# Shaping a minibinder for 5-formyltetrahydrofolate cyclo-ligase

How can a small helical protein grip a surface that mixes positive charges, exposed hydrocarbon and glycine-rich loops? Each calls for different chemistry, and burying a polar group without a partner is costly. This site on 5-formyltetrahydrofolate cyclo-ligase from Euzebya poses that problem to a 66-residue minibinder.

Target sequence: MDAGQQKIEQRLAAKERRAAVPGDVRARAAARIGERLDPLLGARPGPLLGYAATGDEVSVDAVLRGWLAAARPLALPRVVGPGDLQLHLVTDLDVDLVVGAYGIREPRDVLPTIDPRDVGTVLVPGVCFDRHGGRIGYGGGFYDRLLPRTGAAVRIGICLEVQLVDRVAADPHDAPVDAVVTEGDVYR

Starting binder: MKIDPKDMAAINKLADDVSKRLAKKESAASIIELFQEQAGISDRGEVEAFMEEYFSPDILEAFKKL

The two are predicted to dock like this:
Amino acid sequence: MDAGQQKIEQRLAAKERRAAVPGDVRARAAARIGERLDPLLGARPGPLLGYAATGDEVSVDAVLRGWLAAARPLALPRVVGPGDLQLHLVTDLDVDLVVGAYGIREPRDVLPTIDPRDVGTVLVPGVCFDRHGGRIGYGGGFYDRLLPRTGAAVRIGICLEVQLVDRVAADPHDAPVDAVVTEGDVYR
Amino acid sequence: MKIDPKDMAAINKLADDVSKRLAKKESAASIIELFQEQAGISDRGEVEAFMEEYFSPDILEAFKKL
């Protein structure tokens, strides 16, 4: 079985394709993704779990700010151990986040925590997706460990079109998503 | 330089560097050198334990075949 090797190669290739996208193109894609997310997030109950984009990731900050402006509960993850993310409620992206020693925006540790089982919707970053919800994350496996803990939450993968493949290599340890949103479309 | 288990960027970078060498079909010894350089680990058992704790399982599974 070469599925593990295929997954490694898909991750590397998708990272390369994502890295090749100019910053202004990525920013326009983020805006288009936000427009596609608005109706999907509309009346959904429960807290939203977002992410603080790093590096070449598509930013969802505008979506998160809109969610907060509507006075709806937002959580962001903080690394608390190997492959271990704790979820904190945030109310202001400019005040409640710190740039940790390792360059990643994370919620302040004093902010209230939330049980992953209470999350209603998760915006899921990743390196490679397919149109059926297959997902390859980063090599550290943080979301593969988090997503199963989110209970009945709807999981929406966020990526650029260039990060799509026809089919992500099968791996029983991967945590798939329910939909994938790109600048091009919403895939279910 | 040792890797802090909370340093998600460093863990992801080491995993990416390992993945690149696996894709190039490099030796186990070559991959262990990355751990020596980035995490201060050179024993294969310790490298596998690190991968099991910190990495996506596909990477460890590929490494074990070497």
């Amino acid at each position: 079985m070469d599925a593990g090797q295929q997954k490694i190669e898909q991750r590397l290739a998708a990272k390369e394709r994502r890295a090749a996208v100019p910053g202004d193109v990525r920013a326009r894609a983020a805006a288009r993704i936000g427009e596609r997310l608005d109706p999907l997030l509309g009346a959904r109950p429960g807290p939203l779990l977002g992410y603080a984009a790093t590096g070449d990731e598509v930013s969802v900050d505008a979506v998160l700010r809109g969610w907060l402006a509507a006075a709806r509960p937002l959580a962001l993850p903080r690394v608390v151990g190997p492959g271990d993310l704790q979820l904190h409620l945030v109310t202001d992206l400019d005040v409640d986040l710190v740039v940790g020693a390792y360059g990643i925006r994370e919620p302040r540790d004093v902010l209230p925590t939330i049980d992953p089982r209470d999350v209603g919707t998760v915006l899921v970053p990743g390196v490679c997706f397919d149109r059926h919800g297959g997902r390859i994350g980063y090599g550290g496996g943080f979301y593969d460990r988090l997503l199963p803990r989110t209970g009945a939450a709807v999981r929406i993968g966020i990526c650029l079109e260039v990060q799509l493949v026809d089919r992500v290599a099968a791996d029983p340890h991967d945590a798939p998503v329910d939909a994938v949103v790109t600048e091009g479309d919403v895939y279910r | 330089m040792k890797i802090d288990p909370k340093d998600m960027a460093a863990i992801n970078k080491l995993a990416d560097d390992v993945s690149k060498r696996l894709a190039k079909k490099e030796s186990a010894a070559s991959i262990i050198e990355l751990f020596q350089e980035q995490a201060g680990i050179s024993d294969r058992g310790e490298v596998e334990a690190f991968m099991e704790e910190y990495f996506s399982p596909d990477i460890l599974e590929a490494f074990k075949k070497l």

Every structure and binding outcome here is computed rather than measured. Each step mutates the running best, initially the starting binder, and is compared with it.

## Step 1: E53Y and F55Y

Binder E53, in helix 3, rests on target P82. Its backbone and that of nearby loop residue F55 hydrogen-bond to target R145. Do you estimate that tyrosines here strengthen, weaken or preserve binding?

Prediction: They weaken it, by this estimate. No reliable bound arrangement emerges, so contacts cannot explain the loss, and neither mutation can be singled out.

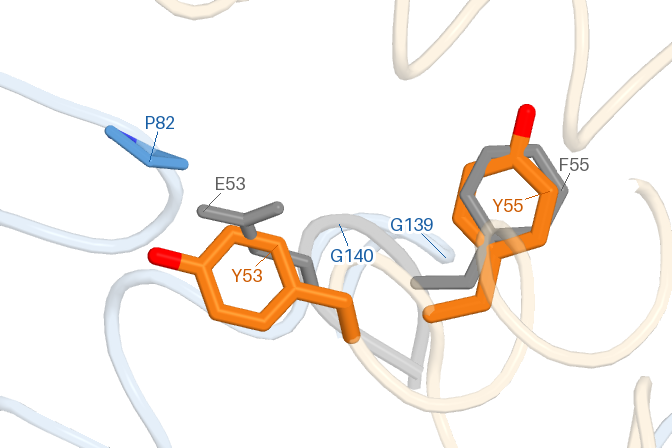
E53Y and F55Y near target P82, G139 and G140, with old side chains gray, new ones orange and target residues blue. Dashes in these pictures mark polar contacts in a single prediction; a bond that most other predictions lack is treated as absent in the text.

## Step 2: D7F

D7, in the binder's opening loop, lies against target Y102. Does phenylalanine here hurt or help binding?

Prediction: It hurts. Pairing aromatic rings is chemically plausible, but the variant cannot be placed on the target with confidence, leaving the cause unknown.

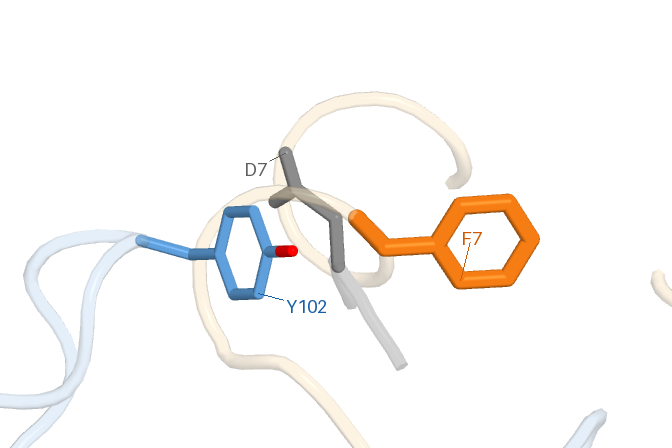
D7F beside target Y102, with the variant laid onto the earlier design's pose.

## Step 3: D58S

Binder D58, in helix 4, forms salt bridges with target K7 and R11, close to the target's negative D171. Is D58S a gain, a loss or neutral for binding?

Prediction: Loss. There is no trustworthy complex to inspect, but the attraction that serine gives up probably outweighs any relief from repulsion.

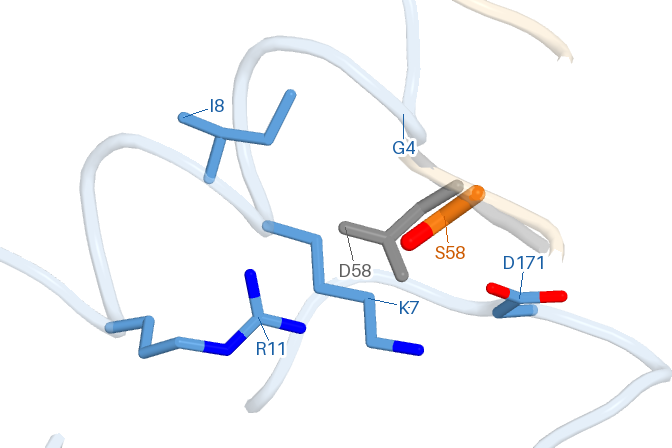
D58S among target K7, R11 and D171.

## Step 4: D7V and L22V

The binder's loop residue D7 meets target Y102, while L22, in helix 1, grazes target I8. Would valines at both positions bind any differently from the running best?

Prediction: Yes, more weakly. V7 still meets target Y102 and V22 stays marginal. Binder A9 gains contacts, but D4 leaves target Y102 and P5 leaves target P82, suggesting an unfavorable shift of the opening loop.

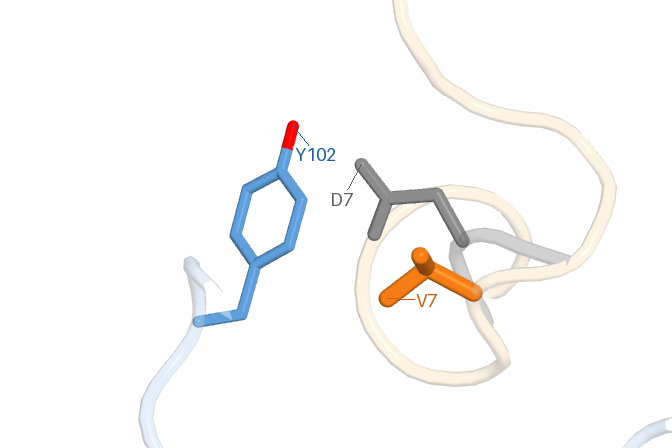
D7V beside target Y102.

## Step 5: S19E

Binder S19, in helix 1, touches target L12. What is your best estimate: does glutamate strengthen, weaken or preserve binding?

Prediction: It weakens binding. E19 reaches target I8, R11 and L12, forming a salt bridge with R11, and binder A9 meets target I104. However, binder D4 loses target Y102 and binder M8 loses target I104. The new charge pair may not repay these distant losses.

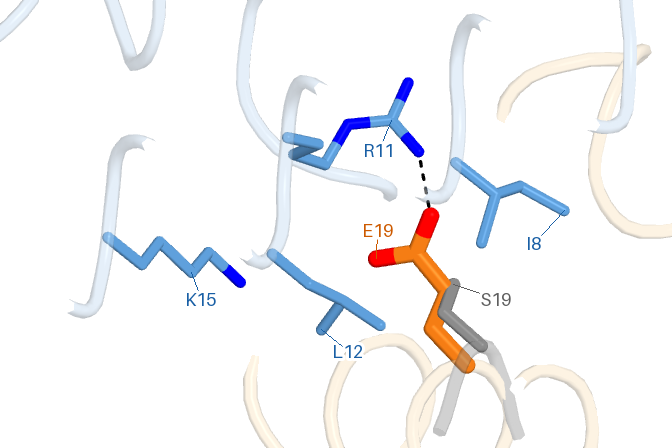
S19E among target I8, R11, L12 and K15.

## Step 6: S19V and S56N

Binder S19 contacts target L12 from helix 1, and loop residue S56 shares a backbone hydrogen bond with target G139. Does this pair of mutations hurt or help binding?

Prediction: It hurts. V19 shifts to target R11, while N56 keeps the backbone bond and adds a hydrogen bond to target D144. Binder E53 loses its bond to target R145, but these mixed changes offer no clear explanation.

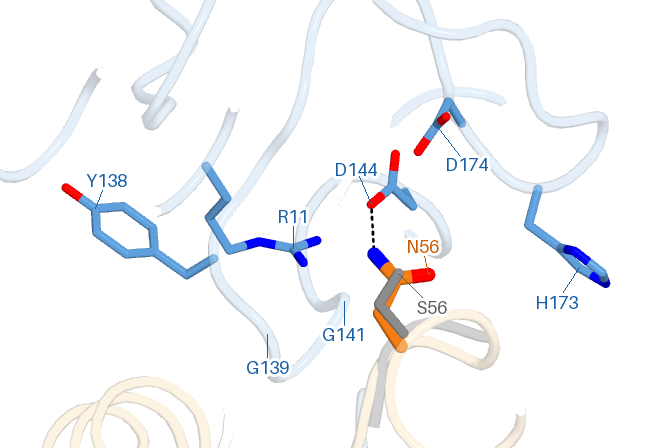
S56N near target G139, D144 and H173.

## Step 7: E53V and D58N

Binder E53, in helix 3, contacts target P82 and R145, and D58, in helix 4, pairs with target K7 and R11. Would you label this variant gain, loss or neutral?

Prediction: Loss, so the starting binder remains the running best. V53 preserves the old contacts. N58 hydrogen-bonds to the backbone of target G4 but forms no salt bridges. Together with D58S, this suggests that the charge matters, although E53V may contribute.

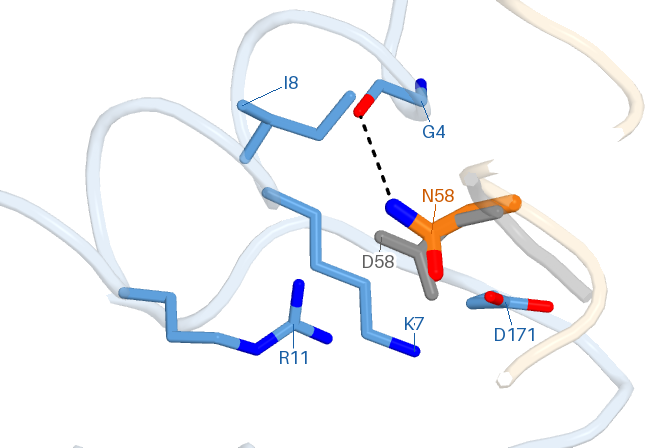
D58N near target G4, K7, R11 and D171.

## Step 8: A62V

Binder A62, in helix 4, only just reaches target I8. Would valine here change binding relative to the running best?

Prediction: Yes, it binds more strongly, and A62V is carried forward. V62 settles against target G4 and I8. Its branched hydrocarbon probably fills space that alanine leaves open, outweighing the lost bond between binder E53 and target R145.

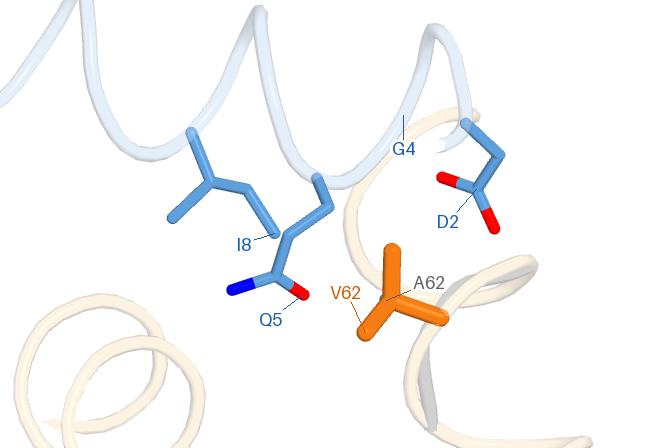
A62V beside target G4, Q5 and I8.

## Step 9: K6S, K20Q and M51L

The binder's loop residue K6 touches target V80, near the target's likewise positive R78. Binder K20, in helix 1, meets target L12, while M51, in helix 3, makes no lasting contact. Do these mutations strengthen, weaken or preserve binding?

Prediction: They weaken it greatly, by this estimate. S6 merely brushes target V79, Q20 retains target L12, and L51 stays uninvolved. Binder D4 also leaves target Y102, so a loosened opening loop is one possible cause.

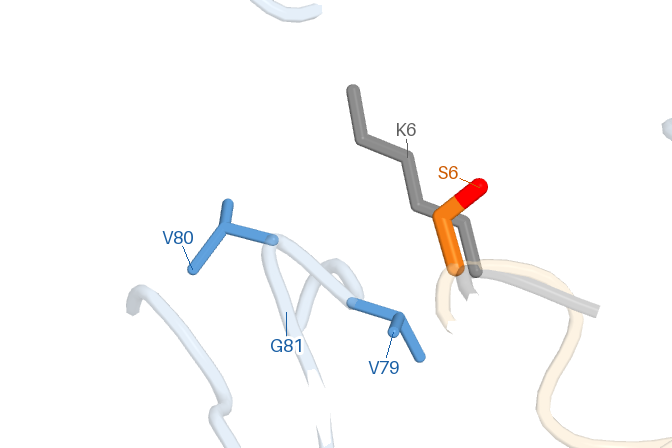
K6S near target V79, V80 and G81.

## Step 10: K6S, D7K and V62A

The binder's loop residues K6 and D7 touch target V80 and Y102 respectively, and V62, in helix 4, covers target G4 and I8. Does this combination hurt or help binding?

Prediction: It hurts badly. S6 moves to target Y102, K7 finds no stable partner, and A62 only skims the surface. Undoing the valine's packing probably contributes, though the loop mutations may also be costly.

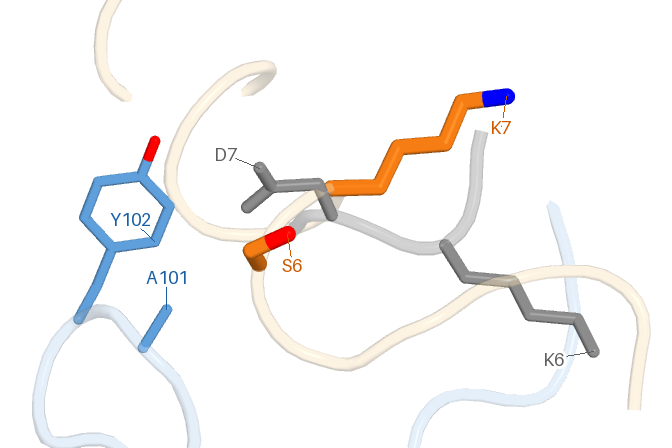
K6S and D7K near target A101 and Y102, with the old binder laid onto the new pose.

## Step 11: A9G, Y54H and K65L

Binder A9, in helix 1, grazes target I104. Y54, in helix 3, rests on target P82, and K65, in helix 4, forms a salt bridge with target D2. Is this variant a gain, a loss or neutral?

Prediction: Gain, and all three mutations join the running best. G9 remains peripheral, H54 keeps target P82, and L65 lies against target M1. Binder D4 and K6 lose contacts, but D7 bonds to the backbone of target A101, A10 meets target Y102, and I11 meets target F142. Helix 1 may be better seated, though no single mutation can take the credit.

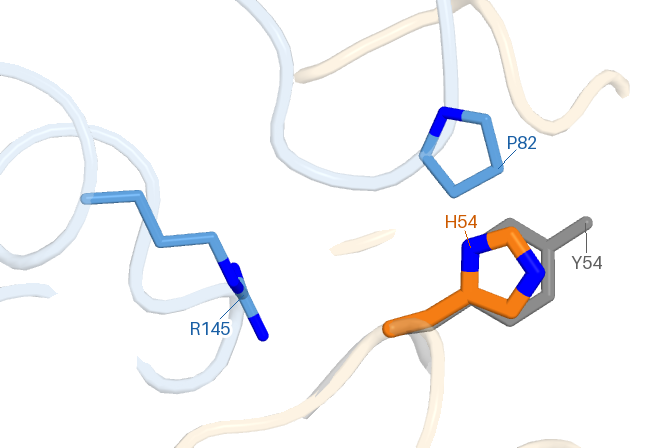
Y54H beside target P82 and R145.

## Step 12: P5S and N12S

The binder's loop residue P5 brushes target V79. N12, in helix 1, lies against target Y138 and hydrogen-bonds to the backbone of target G140. Would serines here bind any differently?

Prediction: Yes, far more weakly. Neither serine holds a contact, and binder D7, M8 and I11 also lose interactions. Serine is probably too short to replace the asparagine, though removing proline may also loosen the loop.

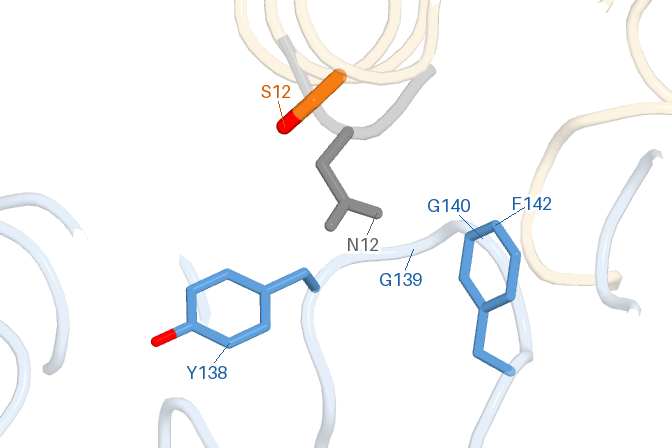
N12S near target Y138, G140 and F142.

## Step 13: K6N and K13A

The binder's loop residue K6 now only skims target V79, V80 and E106, while K13, in helix 1, touches target Y102. Do you expect these mutations to strengthen, weaken or preserve binding?

Prediction: They strengthen it, by this estimate, and both are kept. N6 lightly touches target V79 through P82, and A13 still meets target Y102. The contacts change too little to explain the gain.

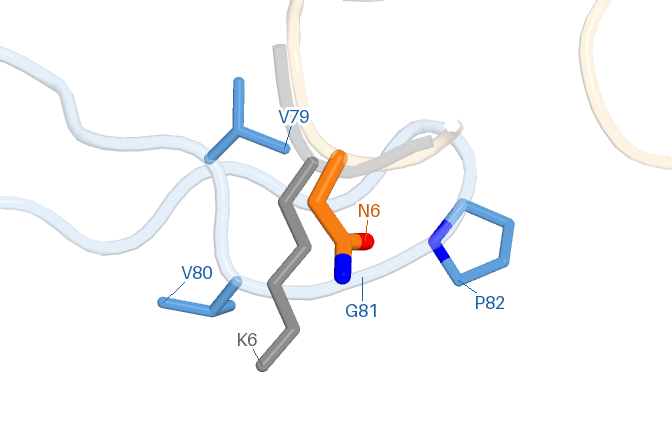
K6N beside target V79, V80, G81 and P82.

## Step 14: D7I, N12F and H54M

Binder D7, in the opening loop, and N12, in helix 1, bond to the target backbone at A101 and G140 respectively. H54, in helix 3, touches target P82. Do these replacements hurt or help binding?

Prediction: They hurt severely. No dependable complex emerges. Isoleucine and phenylalanine cannot make side-chain hydrogen bonds, which is a plausible cause, but the mutations' effects cannot be separated.

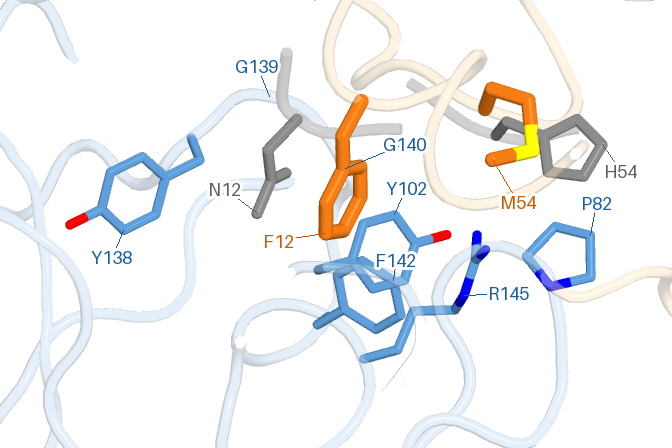
N12F and H54M near target P82, Y138, G140 and R145.

## Step 15: D16E

Binder D16, in helix 1, forms a salt bridge with target K15. Is the longer glutamate a gain, a loss or neutral?

Prediction: Neutral, and the running best keeps D16. E16 preserves the salt bridge and adds packing against the same lysine, suggesting that either acid's reach suffices.

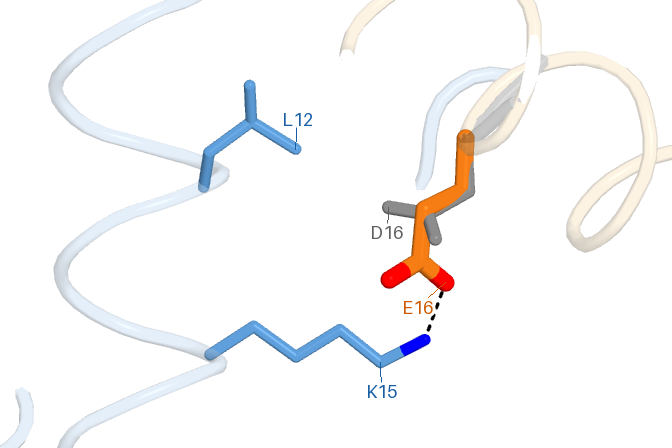
D16E beside target L12 and K15.

## Step 16: A15G and E52S

Binder A15, in helix 1, sits against target G139, while E52, in helix 3, scarcely reaches target R145. Would this variant bind any differently from the running best?

Prediction: Yes, much more weakly. G15 loses the contact, S52 remains marginal, and binder K20 leaves target L12. Glycine removes a methyl group and may destabilize the helix, although E52S could share the blame.

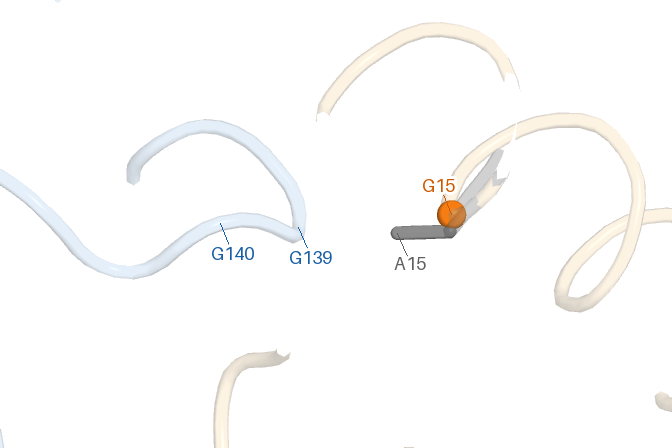
A15G beside target G139 and G140.

## What this target wants from a binder

The overall best carries K6N, A9G, K13A, Y54H, A62V and K65L. It is predicted to bind far better than the starting binder, with a confidently modelled interface.

Final binder: MKIDPNDMGAINALADDVSKRLAKKESAASIIELFQEQAGISDRGEVEAFMEEHFSPDILEVFKLL

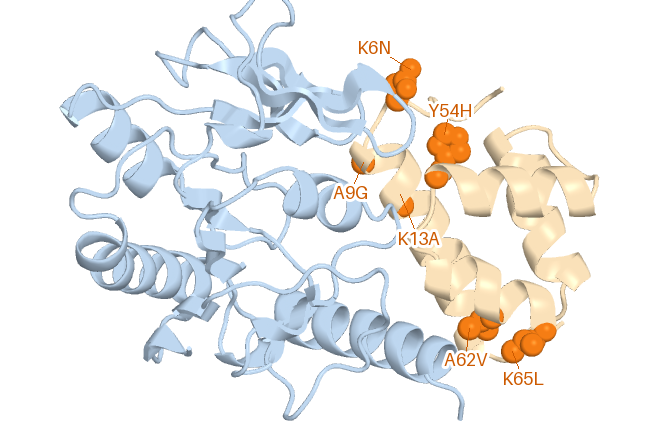
The final complex, with the target pale blue, the binder pale orange and side chains that differ from the start as orange spheres.

Along binder helix 1, the predictions favor asparagine at 12 to reach the backbone of target G140, alanine at 15 against target G139, and either acid at 16 facing target K15. The case for positions 12 and 15 rests on combined mutations. Hydrophobic M8 and I11 cover target F142, though neither is tested by mutation.

In binder helix 4, they favor a negative charge at 58 for target K7 and R11, and a compact hydrophobic side chain at 62 for target G4 and I8. Valine there is the only gain traced to a single mutation. Just before this helix, the backbones of binder F55 and S56 bond to target R145 and G139.

The predictions argue against neutralizing binder D58, shrinking A15, or replacing D7, N12 or S19 with the residues tried. A new salt bridge or hydrogen bond does not ensure a predicted gain, so each mutation is best judged across the whole interface.